Reshaping a minibinder against a MinD-superfamily protein

The surface our binder covered was a stretch of helices and adjoining loops, where hydrophobic side chains lay among charged ones. It belonged to a cell division protein of the MinD superfamily, and the binder was a helical minibinder of 85 residues. Nothing here was measured at the bench: structures and binding effects alike were computational predictions.

The target sequence: MKIAVASGKGGTGKTTTSINLALSINDEYPIQLLDCDVEEPNTFLFMNPTITNEEKITVKIPHIVEEKCSLCGLCGEICSFNAIAVLKDMVMVFPELCHSCGACAYLCPENAILEREREIGILSHGFSEEVECIQGKINTGEALVPPVIRAVKKYLSDGKVSILDSPPGTSCAVVTTLLGSDFCLLITEPTPFGLHDLDLAVNLAEKLEIPAGVVINRWDISDNSSIIENYCRSKKIPILLKIPYDRKTAELYSQGIPLVKADPRWKKSFKNLFHSIKEMIYRAGTPGN

The starting binder: SLLRMLTYQFLQRFLEILKNRNDPSARKIKQLLRDVLDRNDGEVPPKEFLEVMMEIEKIDPIYFGLFMEKMVDFFEEAKRELEAQ

Predicted complex (target, then binder):
Amino acid sequence: MKIAVASGKGGTGKTTTSINLALSINDEYPIQLLDCDVEEPNTFLFMNPTITNEEKITVKIPHIVEEKCSLCGLCGEICSFNAIAVLKDMVMVFPELCHSCGACAYLCPENAILEREREIGILSHGFSEEVECIQGKINTGEALVPPVIRAVKKYLSDGKVSILDSPPGTSCAVVTTLLGSDFCLLITEPTPFGLHDLDLAVNLAEKLEIPAGVVINRWDISDNSSIIENYCRSKKIPILLKIPYDRKTAELYSQGIPLVKADPRWKKSFKNLFHSIKEMIYRAGTPGN
Amino acid sequence: SLLRMLTYQFLQRFLEILKNRNDPSARKIKQLLRDVLDRNDGEVPPKEFLEVMMEIEKIDPIYFGLFMEKMVDFFEEAKRELEAQ
């Protein structure tokens, strides 16, 4: 079972919700928590797992075999990213501009282009309270995010409940994270910007054909909670949990303490959230229920 | 070449993935793919394939993300089949 946790922007409580969901059910299910926000991974700060493995994440870049190269210029002409310059007596590769499409290697008429590995990030794997934790961190200066997310997703295991903490927004990175998930849990807040961002996230889930449900975080901070409820009703998307903004929850958040560790009532609430998700996944897979 | 044929086959596959989608972005992308497939005979030049990728991104970043993920899956499967021979 794969549950993606997403939001239209950062700071909505997406990561905290992912952690609370994982910790609420780890006594009943084998859990994987995958941090797919590879530019700013956060889950390890909260979970503090014991690291069992670290490995490099690589992509392939062109390497010119000078003895075979005829200096024909084709590789420089076809590179839409300008990562290859063909000079009078040599070919120069700029690995930082390369998007690893492989076109130059396939097209070279002399077969003079080999592929070499370039490190773009670090994968970390560990355990916290029997929760399997996986994160990817893209290296500074690297722009190619989806391969780092795909490396994290290789840890997905059948027979476990996998919770994927998505990068914010509706970018290609979010598509890479969400694709193939059984359910999308959308985190929002009761503000006009929260509604706008929710609509973008709902549209994303619809285009990927993933069933979705909503968590309203800080649902009581304004009179505008009805705008989210009205939107969800019109889209026939269920609201599965409302999290209040009060002094106790704010204090726990500032201390980095998950709600489910501080209060058995929150553990029950997140268990109920999970059971609602399971029911929705079952109904989506069972015609005519 | 093999790459040019696989590229053509992938564009056919992505057109099929979108067949039942009728939003404005999907319609534009399907027309783009039909035009590319119609002017090419079983093979797509890699430069033209890269231009298709860039045009899909301009039309809709969500469908571009889907295109990229399905492309990775397609070419990984093709590589495994070649290695098994």
């Amino acid at each position: 079972m794969k549950i993606a946790v997403a939001s239209g922007k950062g700071g909505t409580g997406k990561t905290t919700t992912s952690i609370n969901l994982a910790l609420s059910i780890n006594d009943e299910y084998p859990i994987q928590l995958l941090d797919c926000d590879v530019e700013e991974p956060n889950t390890f700060l909260f979970m503090n797992p014991t690291i069992t493995n670290e490995e490099k994440i690589t992509v392939k870049i062109p390497h010119i075999v000078e003895e075979k190269c005829s200096l024909c210029g084709l590789c420089g002409e076809i590179c839409s990213f300008n990562a290859i310059a063909v000079l009078k007596d040599m070919v120069m590769v700029f690995p930082e501009l390369c998007h690893s499409c492989g076109a130059c290697a396939y097209l070279c008429p002399e077969n003079a282009i080999l592929e070499r590995e370039r490190e773009i990030g670090i994968l970390s794997h560990g355990f916290s309270e029997e929760v399997e934790c996986i994160q990817g961190k893209i290296n500074t200066g690297e722009a190619l995010v989806p391969p780092v997310i795909r490396a994290v997703k290789k840890y997905l295991s059948d027979g476990k409940v996998s919770i994927l903490d998505s990068p914010p927004g509706t970018s290609c990175a979010v598509v890479t994270t969400l694709l193939g998930s059984d359910f999308c849990l959308l985190i929002t807040e009761p503000t006009p910007f929260g509604l706008h961002d929710l609509d973008l996230a709902v549209n994303l889930a619809e285009k990927l054909e993933i069933p979705a449900g909503v968590v309203i975080n800080r649902w009581d901070i304004s009179d505008n909670s009805s705008i989210i409820e009205n939107y969800c009703r019109s889209k026939k998307i269920p609201i599965l949990l409302k999290i209040p903004y009060d002094r106790k929850t704010a204090e726990l958040y500032s201390q980095g303490i998950p709600l489910v560790k501080a209060d058995p009532r929150w553990k029950k609430s997140f268990k109920n959230l999970f059971h609602s998700i399971k029911e929705m996944i079952y109904r989506a897979g069972t015609p005519g229920n | 070449s093999l790459l040019r044929m696989l590229t053509y086959q992938f564009l056919q596959r992505f057109l099929e993935i979108l067949k039942n989608r009728n939003d404005p972005s999907a319609r534009k992308i399907k027309q783009l793919l039909r035009d590319v497939l119609d002017r090419n005979d079983g093979e797509v030049p890699p430069k033209e394939f890269l231009e298709v990728m860039m045009e899909i991104e301009k039309i809709d970043p969500i469908y571009f993300g889907l295109f990229m993920e399905k492309m990775v899956d397609f070419f990984e499967e093709a590589k495994r089949e070649l290695e098994a021979q």

At the outset, the binder's fourth helix lay against target L179, L204 and K207 and reached R150, while its first and third helices touched target Y106 and L107. Each mutant was made from the working design, meaning the best one so far, and compared with it.

1. R21→M was predicted to render the binder less potent than the starting design. In its loop, binder R21 had formed a salt bridge with target E209 and a hydrogen bond to the backbone of target K207. Methionine still leaned on E209 but made neither polar contact, which probably explained the loss.

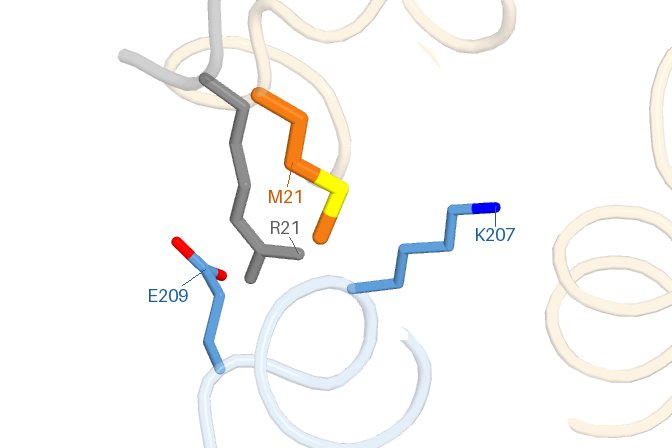
R21→M near target K207 and E209, with the old side chain in gray, the new one in orange and the target's residues in blue. Dashes in these pictures mark polar contacts in a single prediction; the text follows the consensus of the predictions, so the two can differ.

2. With the starting design still the baseline, R21→N raised predicted affinity. Asparagine gave up target E209 but kept the hydrogen bond to the K207 backbone, and binder L66 gained contact with target L208. Set beside methionine, this suggested that the backbone bond mattered more than the salt bridge. We carried N21 forward.

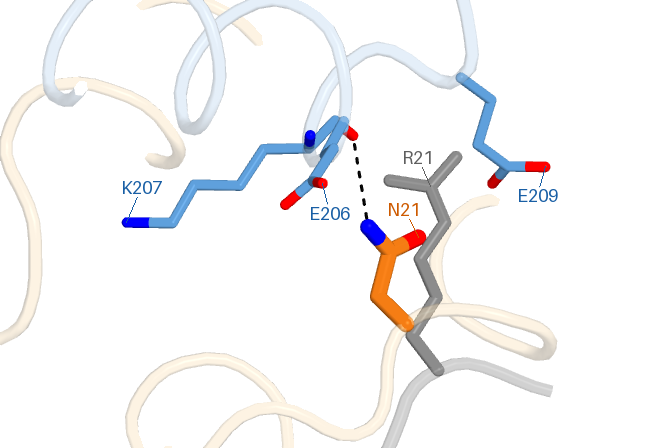
R21→N with target E206, K207 and E209.

3. According to the prediction, the D23→A mutant bound far worse than the working design. This loop aspartate had only grazed target K207, yet without it both the N21 hydrogen bond and the contact of binder L66 with target L208 disappeared. Perhaps D23 held the loop in shape.

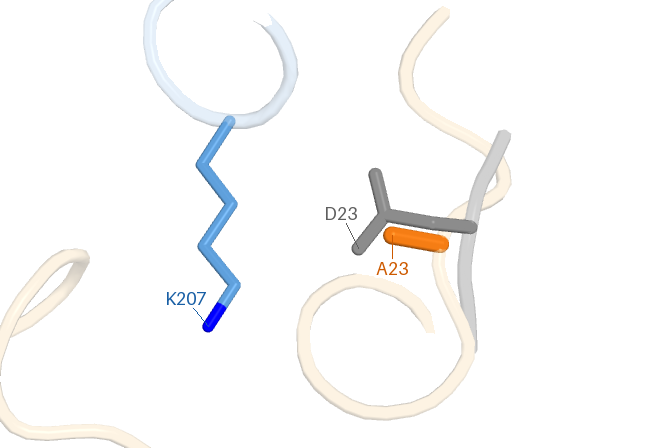
D23→A with target K207.

4. The E69→T mutant was a worse binder in the model. From the fourth helix, glutamate had paired with target R150, hydrogen-bonded to T176 and rested against L179. Threonine, shorter and uncharged, retained only L179, presumably unable to serve the two polar partners.

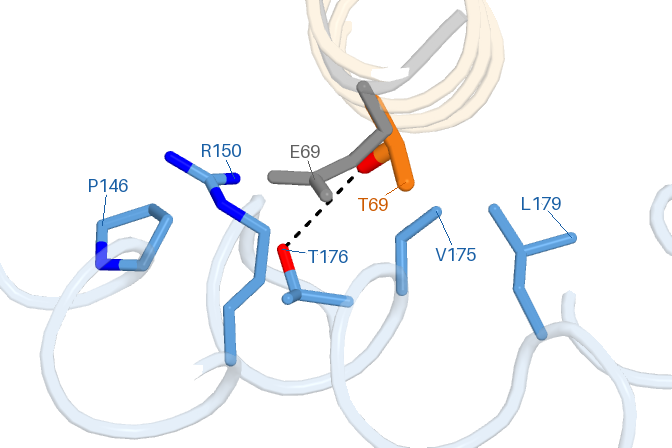
E69→T with target R150, T176 and L179.

5. V72→H, further along that helix, was predicted to make the binder more potent. Both side chains lay against target R150, so the visible changes were elsewhere. Binder F64 gained target C172, binder L3 traded target L107 for A103, and binder M68 traded target F81 for H99. The interface may have settled differently, though the contacts gave no clear cause. H72 joined the working design.

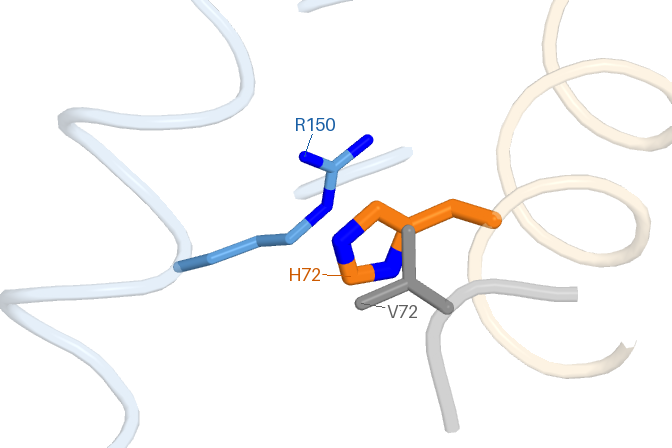
V72→H with target R150.

6. Against this new baseline, D60→E lowered predicted affinity. The loop residue kept its salt bridge with target K207 and added packing against it, and binder D23 now paired with that lysine too. Binder L3 and M68 regained their earlier partners, with M68 leaving target H99. Charge alone was evidently insufficient, and the longer side chain may have shifted the fit.

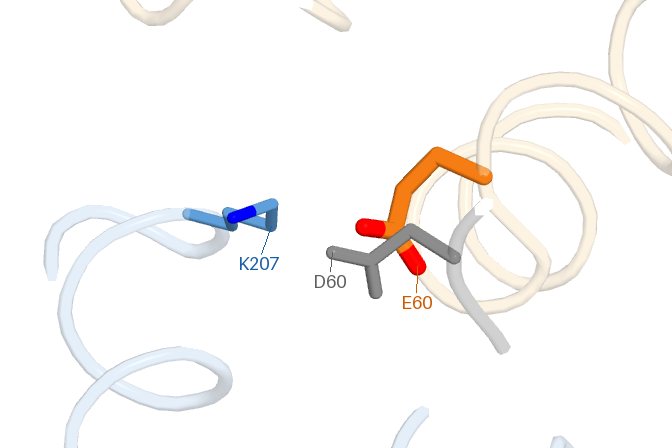
D60→E with target K207.

7. The mutant combining D60→N, G65→M, L66→F and K79→N was predicted to bind far worse. No reliable bound arrangement emerged, so we had only the old contacts to read. The substitutions removed the charges paired with target K207 and E115, and added bulk to the fourth helix near target C172, V175, L179 and L208. None could be blamed individually.

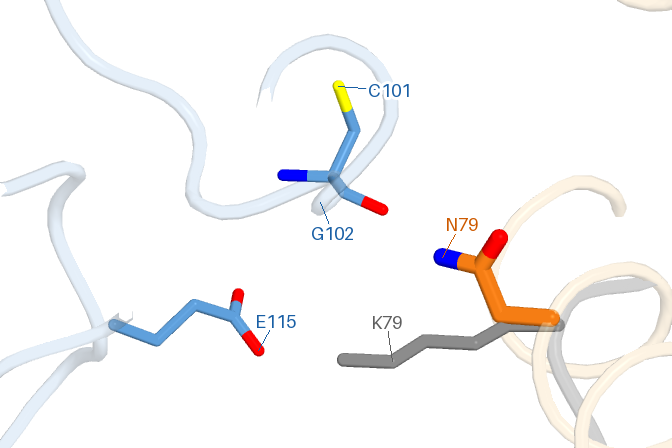
K79→N with target C101, G102 and E115, the mutant laid onto the earlier design's pose.

8. The L50→M mutant was computed to be about as good a binder as the working design. On the third helix, leucine had only brushed target S80 and N82, whereas flexible methionine settled against I78 and S80. Binder L3 regained target L107, and binder M68 lost target H99. With no net benefit, we kept leucine.

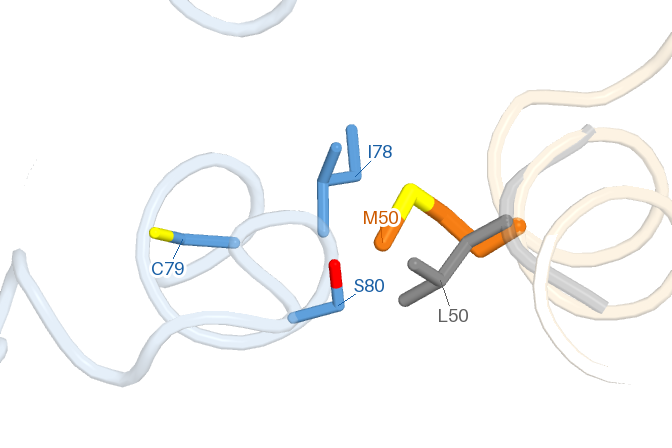
L50→M with target I78, C79 and S80, the old binder laid onto the new pose.

9. P61→Q left the binder about equally potent in the prediction. At the start of the fourth helix, proline and glutamine each just skimmed target C172, so there was probably little to gain or lose. The working design stayed unchanged.

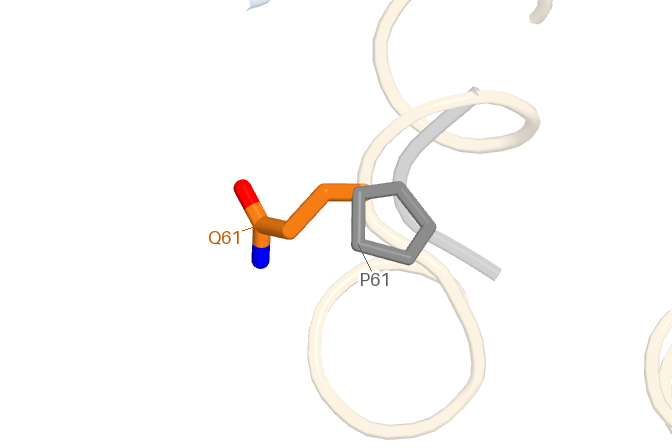
P61→Q, with no target residue close enough to be drawn.

10. Together, L50→M, E57→Q, P61→Q and I62→V raised predicted affinity above the baseline. Binder M50 rested on target S80, position 57 on the third helix made no lasting contact before or after, and Q61 remained marginal. The smaller V62 kept isoleucine's contacts with target L204 and K207. Elsewhere, binder L3 gained target L107, and binder K79 lost its salt bridge with target E115. Since M50 and Q61 had each been neutral alone, the gain might have come from Q57, V62 or the combination. All four were carried forward.

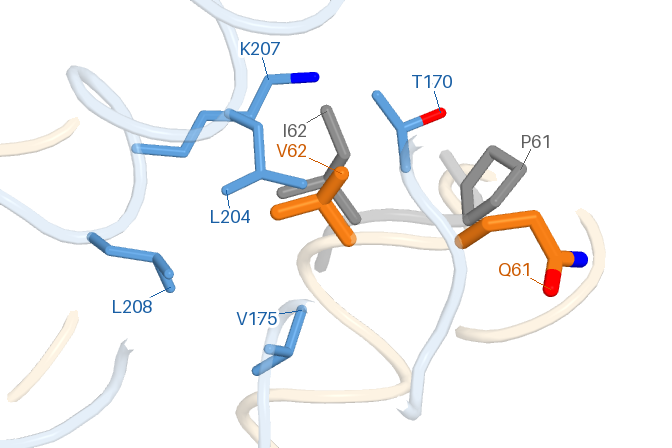
I62→V and P61→Q with target T170, V175, L204, K207 and L208.

11. According to the prediction, the V62→M mutant bound far worse. Methionine, on the fourth helix, kept target L204 and K207 and reached T170, while binder H72 gained a hydrogen bond to target R150. The added contacts did not account for the result; a long side chain may simply have suited this spot poorly.

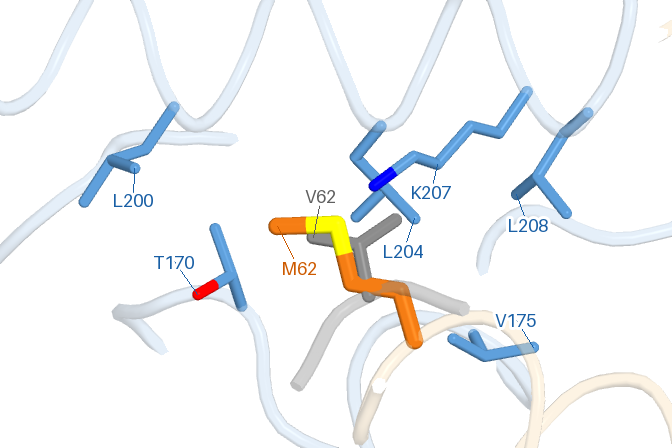
V62→M with target T170, L204 and K207.

12. The mutant carrying L3→V, M50→D, M53→L and E69→D was a far worse binder in the model. Binder V3 and L53 still touched target L107 and F81, respectively, and D50 added a hydrogen bond to target S80, which binder F49 also reached. The shorter D69 kept target R150 and L179 but lost T176. That echoed the threonine mutant, although with four substitutions the cause remained open.

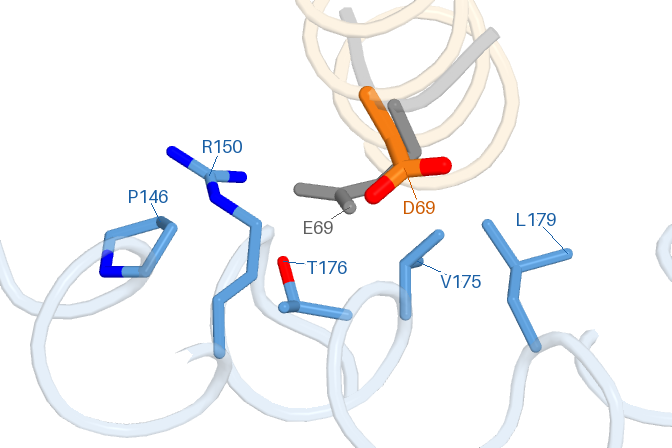
E69→D with target R150, T176 and L179.

13. L3→R was predicted to leave potency about where it was. On the first helix, arginine preserved leucine's contact with target L107, lay against Y106 and hydrogen-bonded to its backbone. Binder M50 also reached target I78. The cost of drawing a charged group away from water may have offset these gains, and we retained L3.

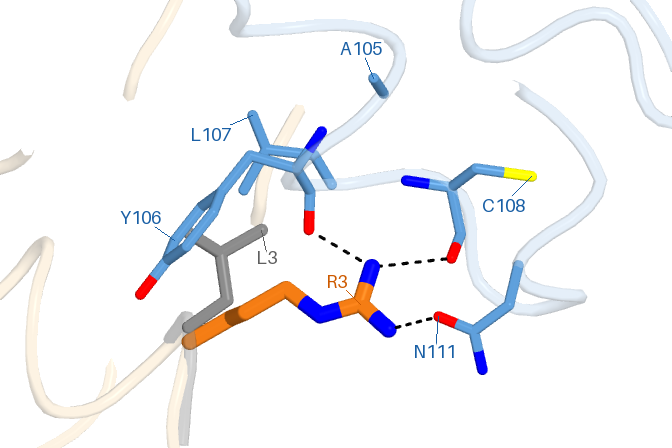
L3→R with target Y106 and L107, the old binder laid onto the new pose.

14. V62→F sharply lowered predicted affinity relative to the working design. Valine had nestled against target L204 and K207, but with phenylalanine no dependable complex was obtained. As with methionine, the likely trouble was too much side chain for the space.

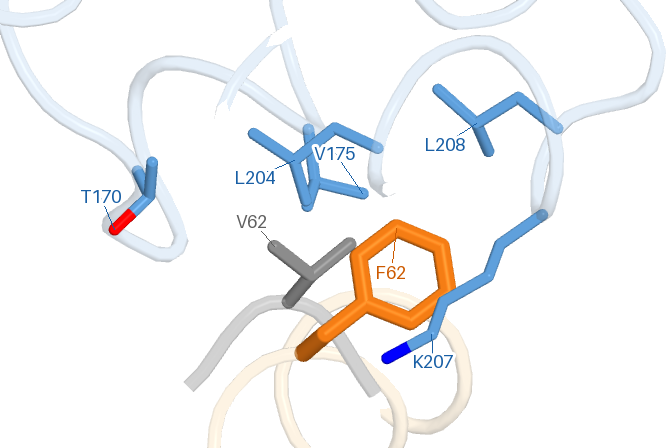
V62→F with target V175, L204, K207 and L208.

15. The mutant with N21→D, L66→F, E69→Y and L82→Y was predicted to bind far worse. Its placement on the target was too uncertain to give contacts. Aspartate lacked the amide that had presumably donated a hydrogen bond to the target K207 backbone. On the fourth helix, rings replaced the leucine against target L179 and L208, the glutamate paired with R150, and a leucine on the fringe near Y106. Their effects could not be separated.

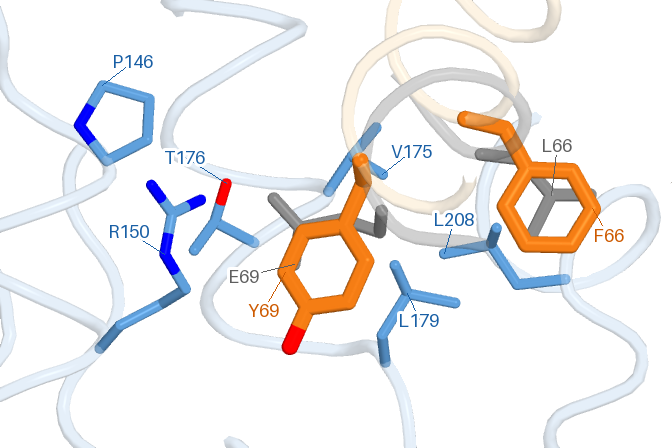
E69→Y and L66→F with target R150, T176, L179 and L208.

16. The D60→V mutant was computed to be a far worse binder. Valine lost the loop's salt bridge with target K207 and found no lasting partner, though binder Q61 moved against target C172. Taken with the glutamate mutant, this suggested that the position needed both a negative charge and a short reach.

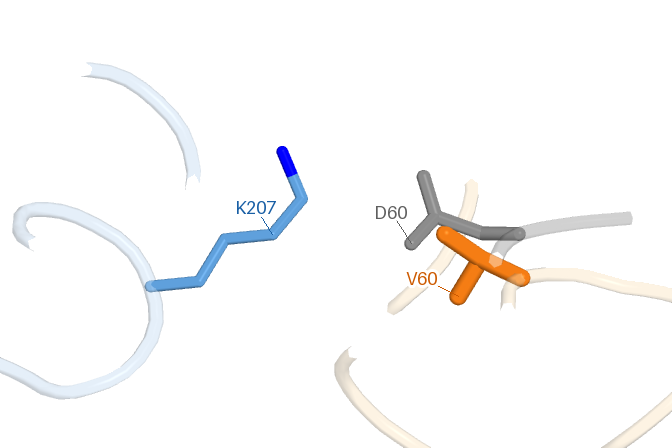
D60→V with target K207.

17. V62→A was predicted to render the binder less potent. Where valine had sat firmly against target L204 and K207, alanine only grazed them and V175. It probably left the space underfilled, a milder penalty than the one methionine or phenylalanine had incurred.

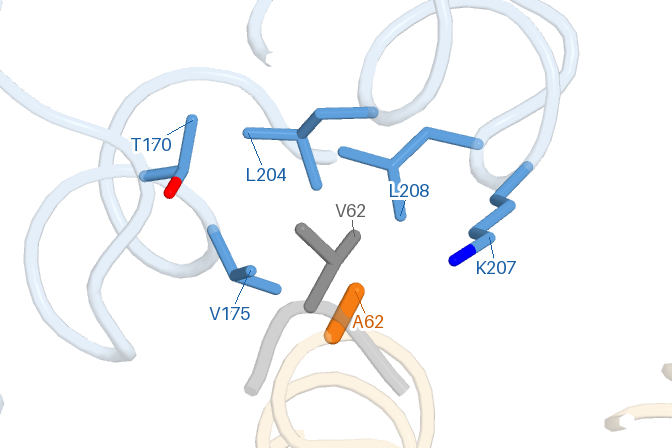
V62→A with target V175, L204 and K207.

The best design overall was therefore mutant 10, carrying R21→N, L50→M, E57→Q, P61→Q, I62→V and V72→H. It was predicted to bind far better than the starting design, and its interface was modelled with confidence.

Its sequence: SLLRMLTYQFLQRFLEILKNNNDPSARKIKQLLRDVLDRNDGEVPPKEFMEVMMEIQKIDQVYFGLFMEKMHDFFEEAKRELEAQ

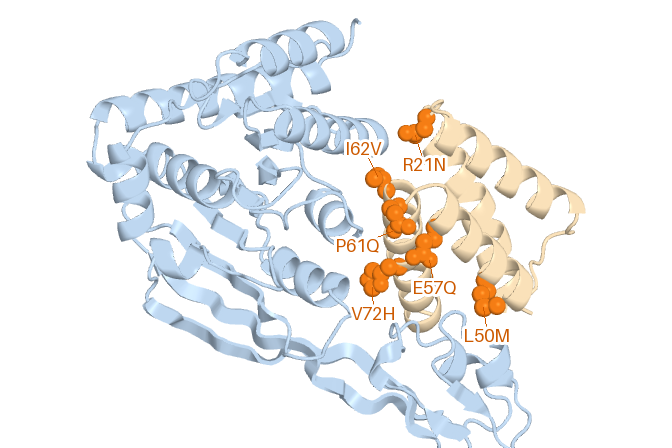
The whole final complex, with the target in pale blue, the binder in pale orange and the side chains that differ from the start as orange spheres.

So what did this target want? Around target K207, the predictions favored a short acid at binder position 60, an asparagine at 21 to bond to the backbone, and aspartate kept at 23. Against target L204, they favored a compact, branched hydrophobic residue at binder position 62, as in the valine of the best design. At binder position 69 they favored glutamate, long enough to engage target R150 and T176 together, with histidine nearby at 72.

Binder L66 on target L179 and L208, F64 on C172 and M53 on F81 supplied further hydrophobic contact, though none was tested alone. Binder positions 3, 50 and 61 tolerated the single substitutions tried. The predictions argued against methionine, phenylalanine or alanine at 62, against lengthening or removing the acid at 60, and against giving up the polar contacts at 21 and 69.